# Side-chain replacements in a nanobody against a Bacillales carrier domain

The target was a carrier domain-containing protein from Bacillales, and the sequence used may represent only one domain of it. The binder was a nanobody (VHH) of 119 residues.

Target sequence: MEIENKLKTIFHNMGIYIDQEDYTEELELESLQFVALIIAIEKEFMVRINDDILEVKELANFKDYVKLVESLYE

Starting nanobody: QVKLQESGGGLVQPGESLTLSCAVSVRVSNRVLLGWYRQAPGKQREMVASIYGKSIRFYLDSVKGRFTVSRDNTKNTVKLQMNSLKPEDTAIYYCNAVFPTDEGLIQYWGQGTQVTVSS

This is the structural model for those sequences.
Amino acid sequence: MEIENKLKTIFHNMGIYIDQEDYTEELELESLQFVALIIAIEKEFMVRINDDILEVKELANFKDYVKLVESLYE
Amino acid sequence: QVKLQESGGGLVQPGESLTLSCAVSVRVSNRVLLGWYRQAPGKQREMVASIYGKSIRFYLDSVKGRFTVSRDNTKNTVKLQMNSLKPEDTAIYYCNAVFPTDEGLIQYWGQGTQVTVSS
């Protein structure tokens, strides 16, 4: 819930509007948008998203980003 | 000051190959987005390929299957292997590096290297 809401705010600040029914819809992020998103996530959640994580995870939709952040708190 | 220096451009015949290389004057970690852009006369600059960490983020549709982007962080380089070159690939090719900072992203550009494919 808190992770989800914070992520929505990050996406909205980038001009990407996320509704509940959009959670599994494919996101078409440009390369610069993707990097900006990763950096914003790291700052918001005070985590480091290393490239080993990015190599194995498919980040295709909003739900994937929620799962990514959840996995960093385990 | 971060400096990017391209090499490997030149004049070739259709169907031939070229390898572009770009040396970055500072350490390039996997947190740096590296890429190649090109600009033909009278056209806007367009992204050709980009790579973040070990993940390829973009290939322009017209170069998919012919061009390959790669990076070597130990040498602070990014390369573009260009196979099966066509006259429409004629352009100035620019290396691009995007570094994260506390306040956002900072982009650096190379001076460009000319690739000419004769018609």
């Amino acid at each position: 819930m808190e992770i989800e809401n914070k992520l929505k705010t990050i996406f909205h600040n980038m001009g990407i509007y996320i509704d509940q029914e959009d959670y599994t819809e494919e996101l078409e992020l440009e390369s610069l948008q993707f990097v900006a998103l990763i950096i914003a996530i790291e700052k918001e959640f005070m985590v480091r998203i290393n490239d080993d994580i990015l190599e194995v995870k498919e980040l295709a939709n909003f739900k994937d980003y929620v799962k990514l952040v959840e996995s960093l708190y385990e | 000051q971060v400096k990017l220096q391209e090499s490997g451009g030149g004049l070739v015949q259709p169907g031939e190959s070229l390898t572009l290389s770009c040396a970055v004057s500072v350490r390039v970690s996997n947190r740096v987005l590296l890429g190649w852009y090109r600009q033909a006369p009278g056209k806007q600059r367009e992204m050709v390929a980009s790579i973040y960490g070990k993940s390829i983020r973009f290939y322009l549709d017209s170069v998919k299957g012919r061009f390959t982007v790669s990076r070597d962080n130990t040498k602070n380089t990014v390369k573009l292997q260009m196979n099966s070159l066509k006259p429409e690939d004629t352009a100035i090719y620019y290396c691009n590096a995007v570094f994260p900072t506390d306040e956002g992203l900072i982009q650096y550009w190379g001076q460009g290297t000319q690739v000419t494919v004769s018609s």

Numbering runs sequentially along each chain, with no antibody scheme. The site comprised a largely hydrophobic helical face (target Ser31 to Ile39) and a neighbouring, more charged stretch that included Glu42, Arg48, Asp51 and Glu55. All structures and effects on binding came from computational prediction, and none was measured. Each variant was compared with the parent sequence, meaning the best design up to that point.

## 1. L33R, G53D and V98P

Together, L33R, G53D and V98P were predicted to weaken binding greatly, and no reliable pose emerged. In the parent, CDR1 Leu33 lay against target Ser31, Leu32 and Val35, CDR3 Val98 met target Leu32, and CDR2 Gly53 grazed target Asp51. A charge on the hydrophobic face, one acid beside another, or a backbone constrained by proline could each have been responsible.

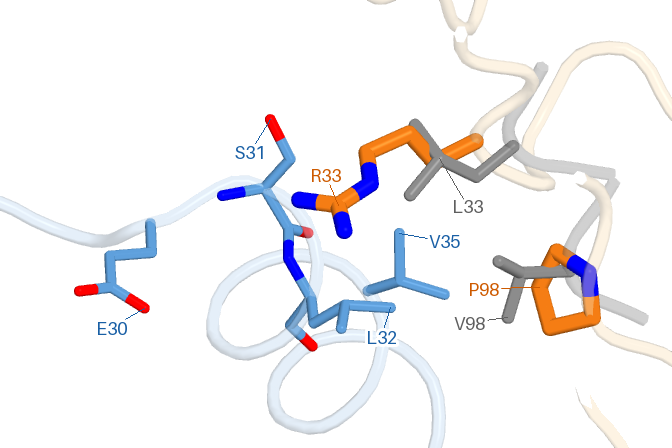
L33R and V98P, laid onto the earlier pose near target Glu30, Ser31, Leu32 and Val35, with old side chains gray, new ones orange and target residues blue. These views use one predicted model apiece and draw its polar contacts as dashes; the text follows the consensus of the predictions, so the two can differ.

## 2. L33R, R57Q and P100S

Relative to the parent sequence, L33R, R57Q and P100S made the predicted interaction far weaker, again without a dependable pose. Besides Leu33, the binder gave up Arg57, which had rested on target Phe34, and Pro100, which had covered target Ile39. The recurrence of arginine at position 33 cast suspicion on it without isolating it.

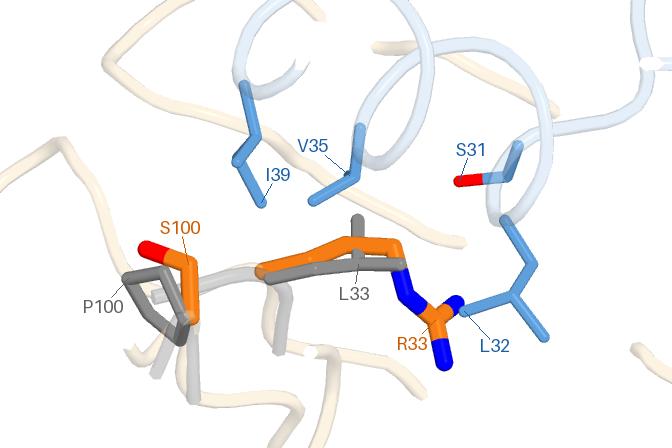
L33R and P100S beside target Ser31, Leu32, Val35 and Ile39.

## 3. R57M, L105I and Q107V

The R57M, L105I and Q107V variant was a stronger predicted binder and became the parent sequence. In CDR3, Ile105 met target Leu32 and Ala36, where leucine had met Val35 and Ala36. Met57 lost arginine's contact with target Phe34, while Val107, like glutamine, only brushed target Leu32. Elsewhere, binder Lys54 gained a salt bridge to target Asp52, and binder Asn30 released Asp51. These shifts did not clearly explain the gain.

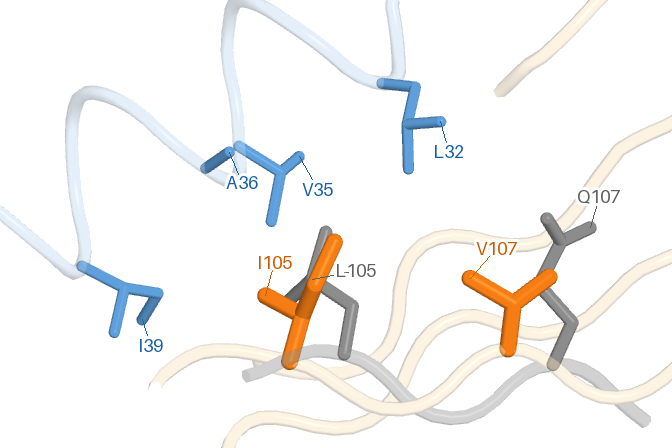
L105I and Q107V with target Leu32, Val35, Ala36 and Ile39.

## 4. R31A, V98W and P100I

The computed effect of R31A, V98W and P100I on binding was strongly negative. CDR1 Arg31 had formed a salt bridge with target Glu42 and lain against Arg48, whereas alanine made no lasting contact. Trp98 and Ile100 still reached target Leu32 and Ile39, respectively. The missing salt bridge was a plausible cost, although the bulkier CDR3 residues may also have fitted poorly.

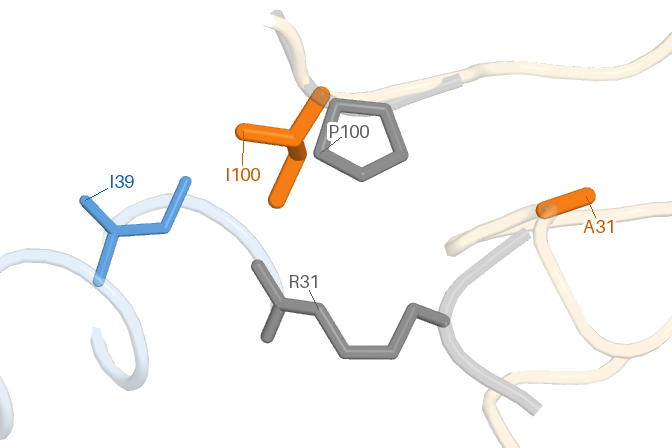
R31A and P100I with target Ile39, the old binder laid onto the new pose.

## 5. R31Y and I105M

R31Y with I105M was expected to weaken binding. Binder Tyr31 hydrogen-bonded to target Arg48 and lay against it and Asn50, but could not replace the salt bridge to Glu42. Met105 kept target Ala36 and exchanged Leu32 for Ile39. The result suggested that arginine's pairing with Glu42 was worth its closeness to the like-charged Arg48, though methionine may have contributed.

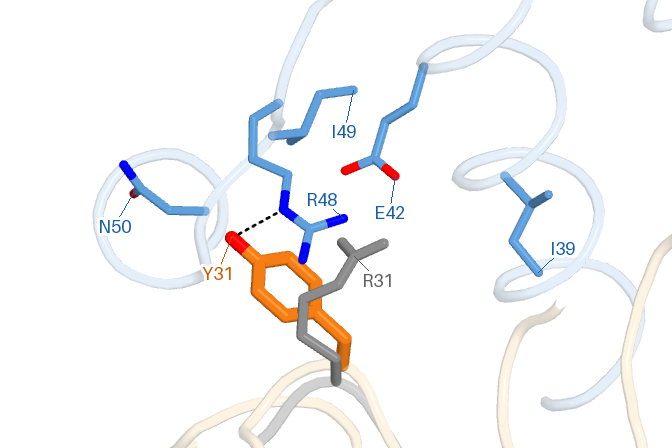
R31Y among target Ile39, Glu42, Arg48, Ile49 and Asn50.

## 6. L33V and I56N

Against the parent sequence, L33V and I56N made the modelled interaction much weaker and left the pose uncertain. Binder Leu33 had contacted target Ser31 and Val35, and CDR2 Ile56 had lain across target Asp51, Leu54 and Glu55. Valine is shorter than leucine and asparagine is polar, so both replacements may have eroded nonpolar contact.

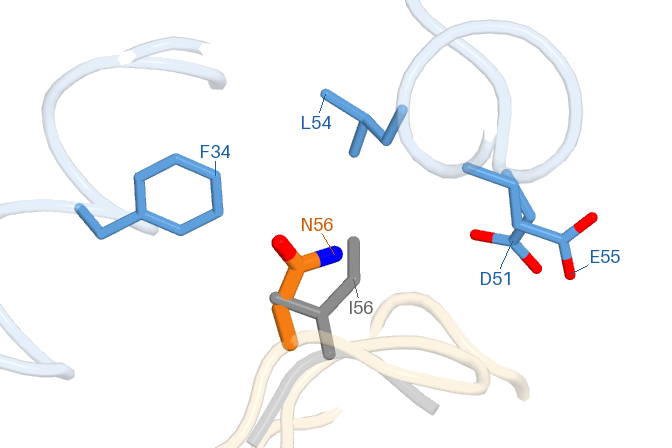
I56N near target Phe34, Asp51, Leu54 and Glu55.

## 7. L33D and F58L

The L33D and F58L variant was a far weaker predicted binder that could not be placed with confidence. Aspartate put a charge where binder Leu33 had met target Ser31 and Val35. Leucine removed the ring of CDR2 Phe58, which had covered target Glu30, Ser31 and Phe34. Either could have disrupted the fit against the helix.

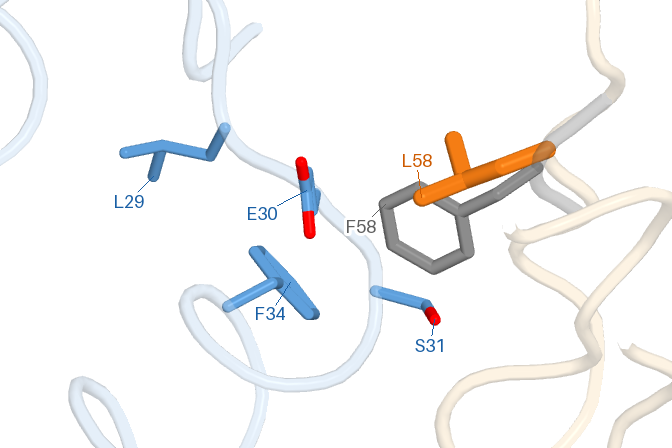
F58L, laid onto the earlier pose, beside target Leu29, Glu30, Ser31 and Phe34.

## 8. T101P, D102A and I105V

The predicted effect of T101P, D102A and I105V, all in CDR3, was negative. Pro101 lost threonine's faint contact with target Ile39, and Ala102 lacked the backbone hydrogen bond from Asp102 to target Lys43. Val105 only skimmed target Val35 and Ile39, where isoleucine had rested on Leu32 and Ala36. The loop appeared to have loosened its hold.

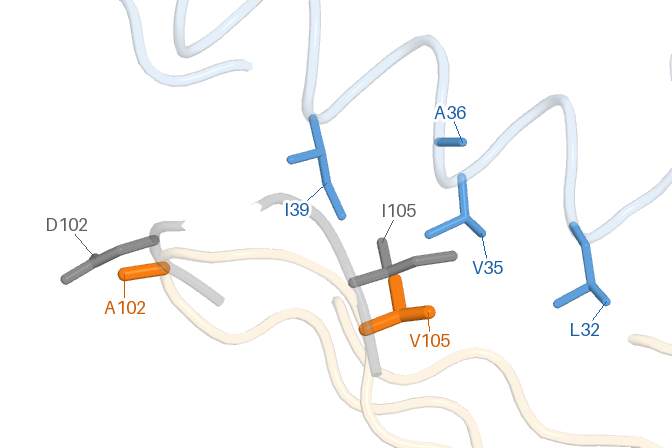
I105V and D102A with target Leu32, Val35, Ala36 and Ile39.

## 9. S55T, I56R and I105L

S55T, I56R and I105L were predicted to leave binding about unchanged, so the parent was kept. In CDR2, Thr55 lost the hydrogen bonds that serine had made to target Glu55. Arg56 traded isoleucine's contacts for packing on target Phe34 and hydrogen bonds to the backbone of target Leu54 and Lys57. Binder Leu105 returned to target Val35 and Ala36. Gains and losses may have cancelled.

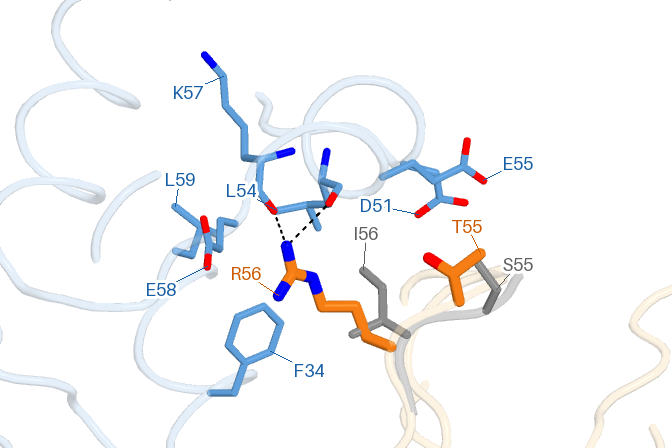
I56R and S55T with target Phe34, Asp51, Leu54, Glu55, Lys57, Glu58 and Leu59.

## 10. L33I and V98S

Relative to the parent sequence, L33I and V98S made the computed interaction far weaker. Binder Ile33 kept target Val35 but exchanged Ser31 for Leu32. Ser98 made only glancing contact with target Leu32, which binder Ile105 also released. Poorer coverage of that leucine was one possible cause, and the different branching of isoleucine at position 33 was another.

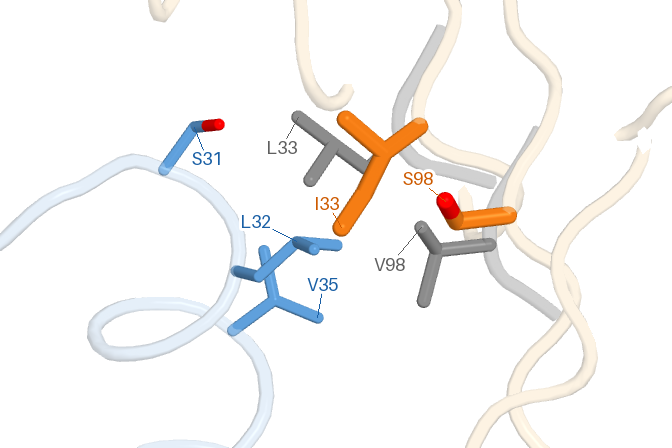
L33I and V98S against target Ser31, Leu32 and Val35.

## 11. L33V and F58L

The L33V and F58L variant was a much weaker binder in the prediction, with no trustworthy pose. Both replacements preserved hydrophobicity but shrank side chains that had flanked target Ser31, with Leu33 also reaching Val35 and Phe58 reaching Glu30 and Phe34. Size and shape therefore seemed to matter at one or both positions.

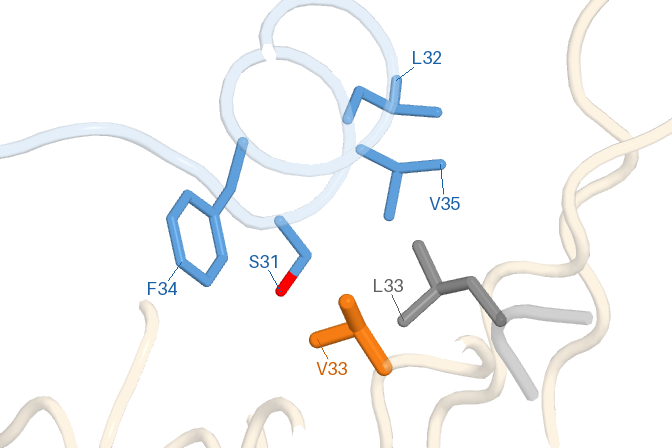
L33V beside target Ser31, Leu32, Phe34 and Val35.

## 12. F58W and I105L

The modelled effect of F58W and I105L on binding was positive, and both were carried forward. Binder Trp58 kept phenylalanine's contacts with target Glu30, Ser31 and Phe34 and added a hydrogen bond to the Leu29 backbone, which an indole NH can donate and a phenyl ring cannot. Leu105, the starting residue, again met target Val35 and Ala36. Tryptophan offered the likelier explanation, but was not tested alone.

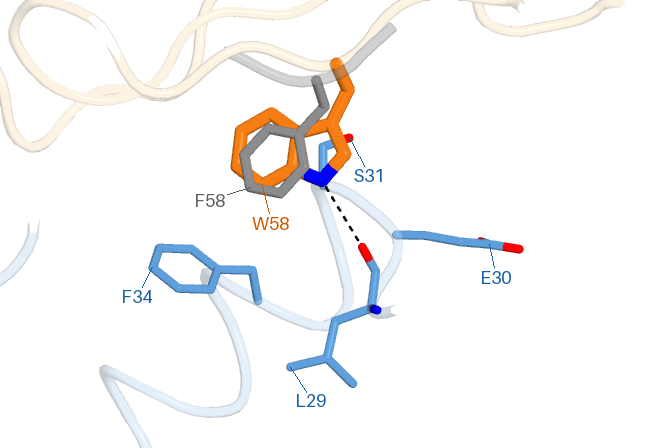
F58W against target Leu29, Glu30, Ser31 and Phe34.

## 13. S55H and W58H

S55H with W58H was expected to weaken binding sharply. Binder His55 lost serine's hydrogen bonds to target Glu55 and merely grazed Asp51. His58 retained only a faint contact with target Ser31, giving up Glu30, Phe34 and the Leu29 backbone. Histidine was probably too small to stand in for tryptophan, and may have been too large to replace serine.

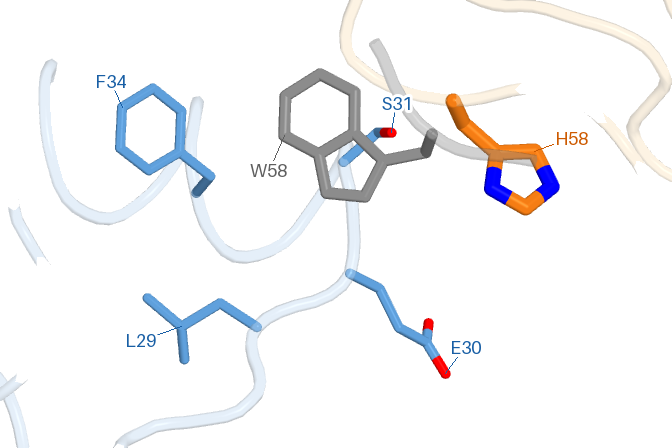
W58H near target Leu29, Glu30, Ser31 and Phe34.

## 14. S50M and G53K

Compared with the parent sequence, the CDR2 replacements S50M and G53K made the predicted interaction weaker. Both original residues had made little contact. Met50 now pressed on target Ser31, while Lys53 lay against target Asp51 and Leu54 and formed a salt bridge with Asp51. Binder Asn30 lost its packing on Asp51 and Leu105 left target Val35, but the contacts did not readily account for the decline.

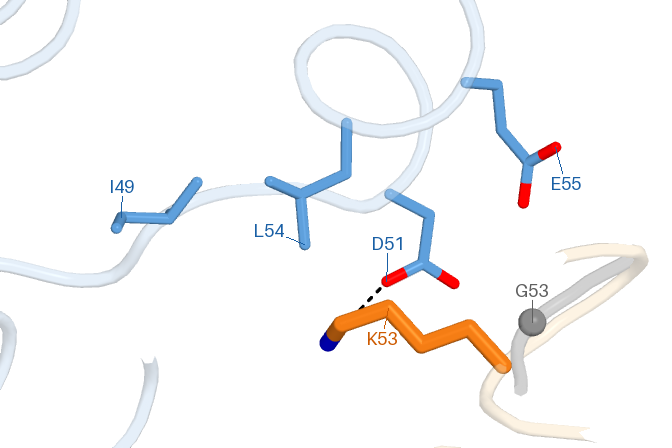
G53K with target Ile49, Asp51, Leu54 and Glu55.

## 15. S50V and V98G

The S50V and V98G variant was a weaker predicted binder. Binder Val50 sat more closely on target Ser31 than serine had, while Gly98 lost valine's contact with target Leu32. Binder Leu105 picked up Leu32 but left Ala36. Removing the valine side chain was a plausible cost, as was crowding of target Ser31.

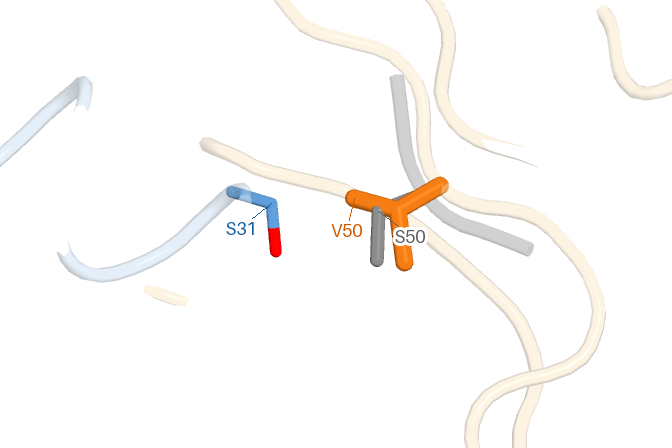
S50V next to target Ser31.

## 16. S55K and V98F

The computed effect of S55K and V98F was strongly negative. Despite its complementary charge, binder Lys55 only brushed target Glu55, Leu54 and Lys57, and serine's hydrogen bonds disappeared. Phe98 still met target Leu32, but binder Ile56 lost Phe34 and Leu54. A long side chain at position 55 may have unsettled CDR2, or the ring at 98 may have been too bulky.

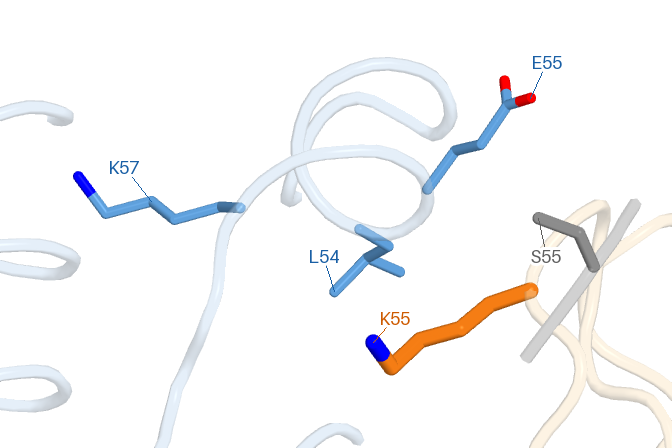
S55K near target Leu54, Glu55 and Lys57.

## 17. G53L and I56R

G53L with I56R was predicted to strengthen binding, and both replacements were kept. Binder Leu53 lay across target Asp51, Leu54 and Glu55, which glycine had scarcely reached. Arg56 retained isoleucine's contact with target Phe34 and hydrogen-bonded to the backbone of target Leu54 and Lys57. Binder Arg31 also gained a salt bridge to Asp51 as Asn30 withdrew. Leucine may have covered the surface that Ile56 vacated, complementing an arginine that had brought no net gain in variant 9.

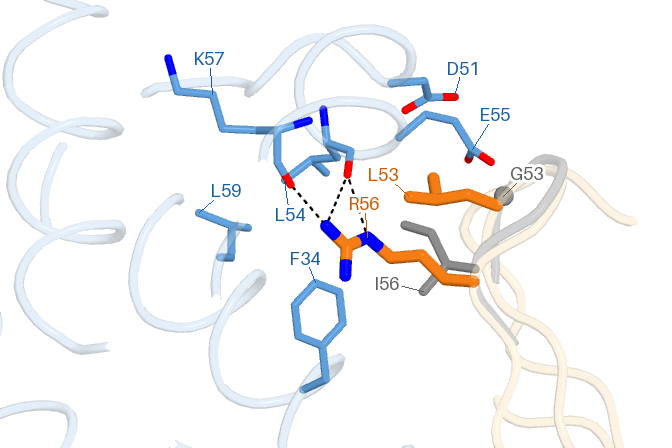
I56R and G53L with target Phe34, Asp51, Leu54, Glu55, Lys57 and Leu59.

## The resulting design and the target's preferences

Variant 17 was the best design overall, with a confidently modelled interface and far stronger predicted binding than the starting nanobody. It carried G53L, I56R, R57M, F58W and Q107V, with position 105 restored to leucine.

Final nanobody: QVKLQESGGGLVQPGESLTLSCAVSVRVSNRVLLGWYRQAPGKQREMVASIYLKSRMWYLDSVKGRFTVSRDNTKNTVKLQMNSLKPEDTAIYYCNAVFPTDEGLIVYWGQGTQVTVSS

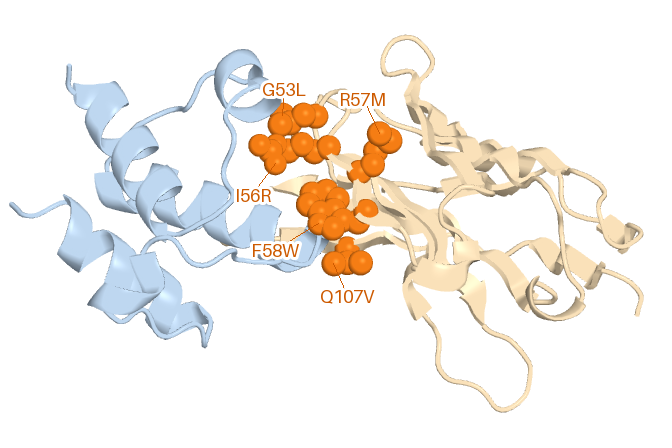
The whole final complex, with the target pale blue, the binder pale orange and side chains that differ from the start shown as orange spheres.

Because replacements always came in groups, preferences at single positions remained inferences. The predictions favored moderately sized nonpolar residues over target Leu32, Val35 and Ile39, supplied by binder Leu33, Val98, Pro100 and Leu105. In CDR2 they favored aromatic cover of target Phe34 by Trp58 and the unvaried Tyr52, and leucine at 53 against target Leu54. The preferred polar residues were Arg31 for target Glu42 and Asp51, the small Ser55 for target Glu55, and Arg56 and Trp58 for exposed target backbone.

The predictions argued against replacing binder Leu33, Arg31 or Val98, shrinking the ring at 58, or enlarging Ser50. They also disfavored bulky residues at 55 and gave no support to adding lysine simply because a target acid lay nearby.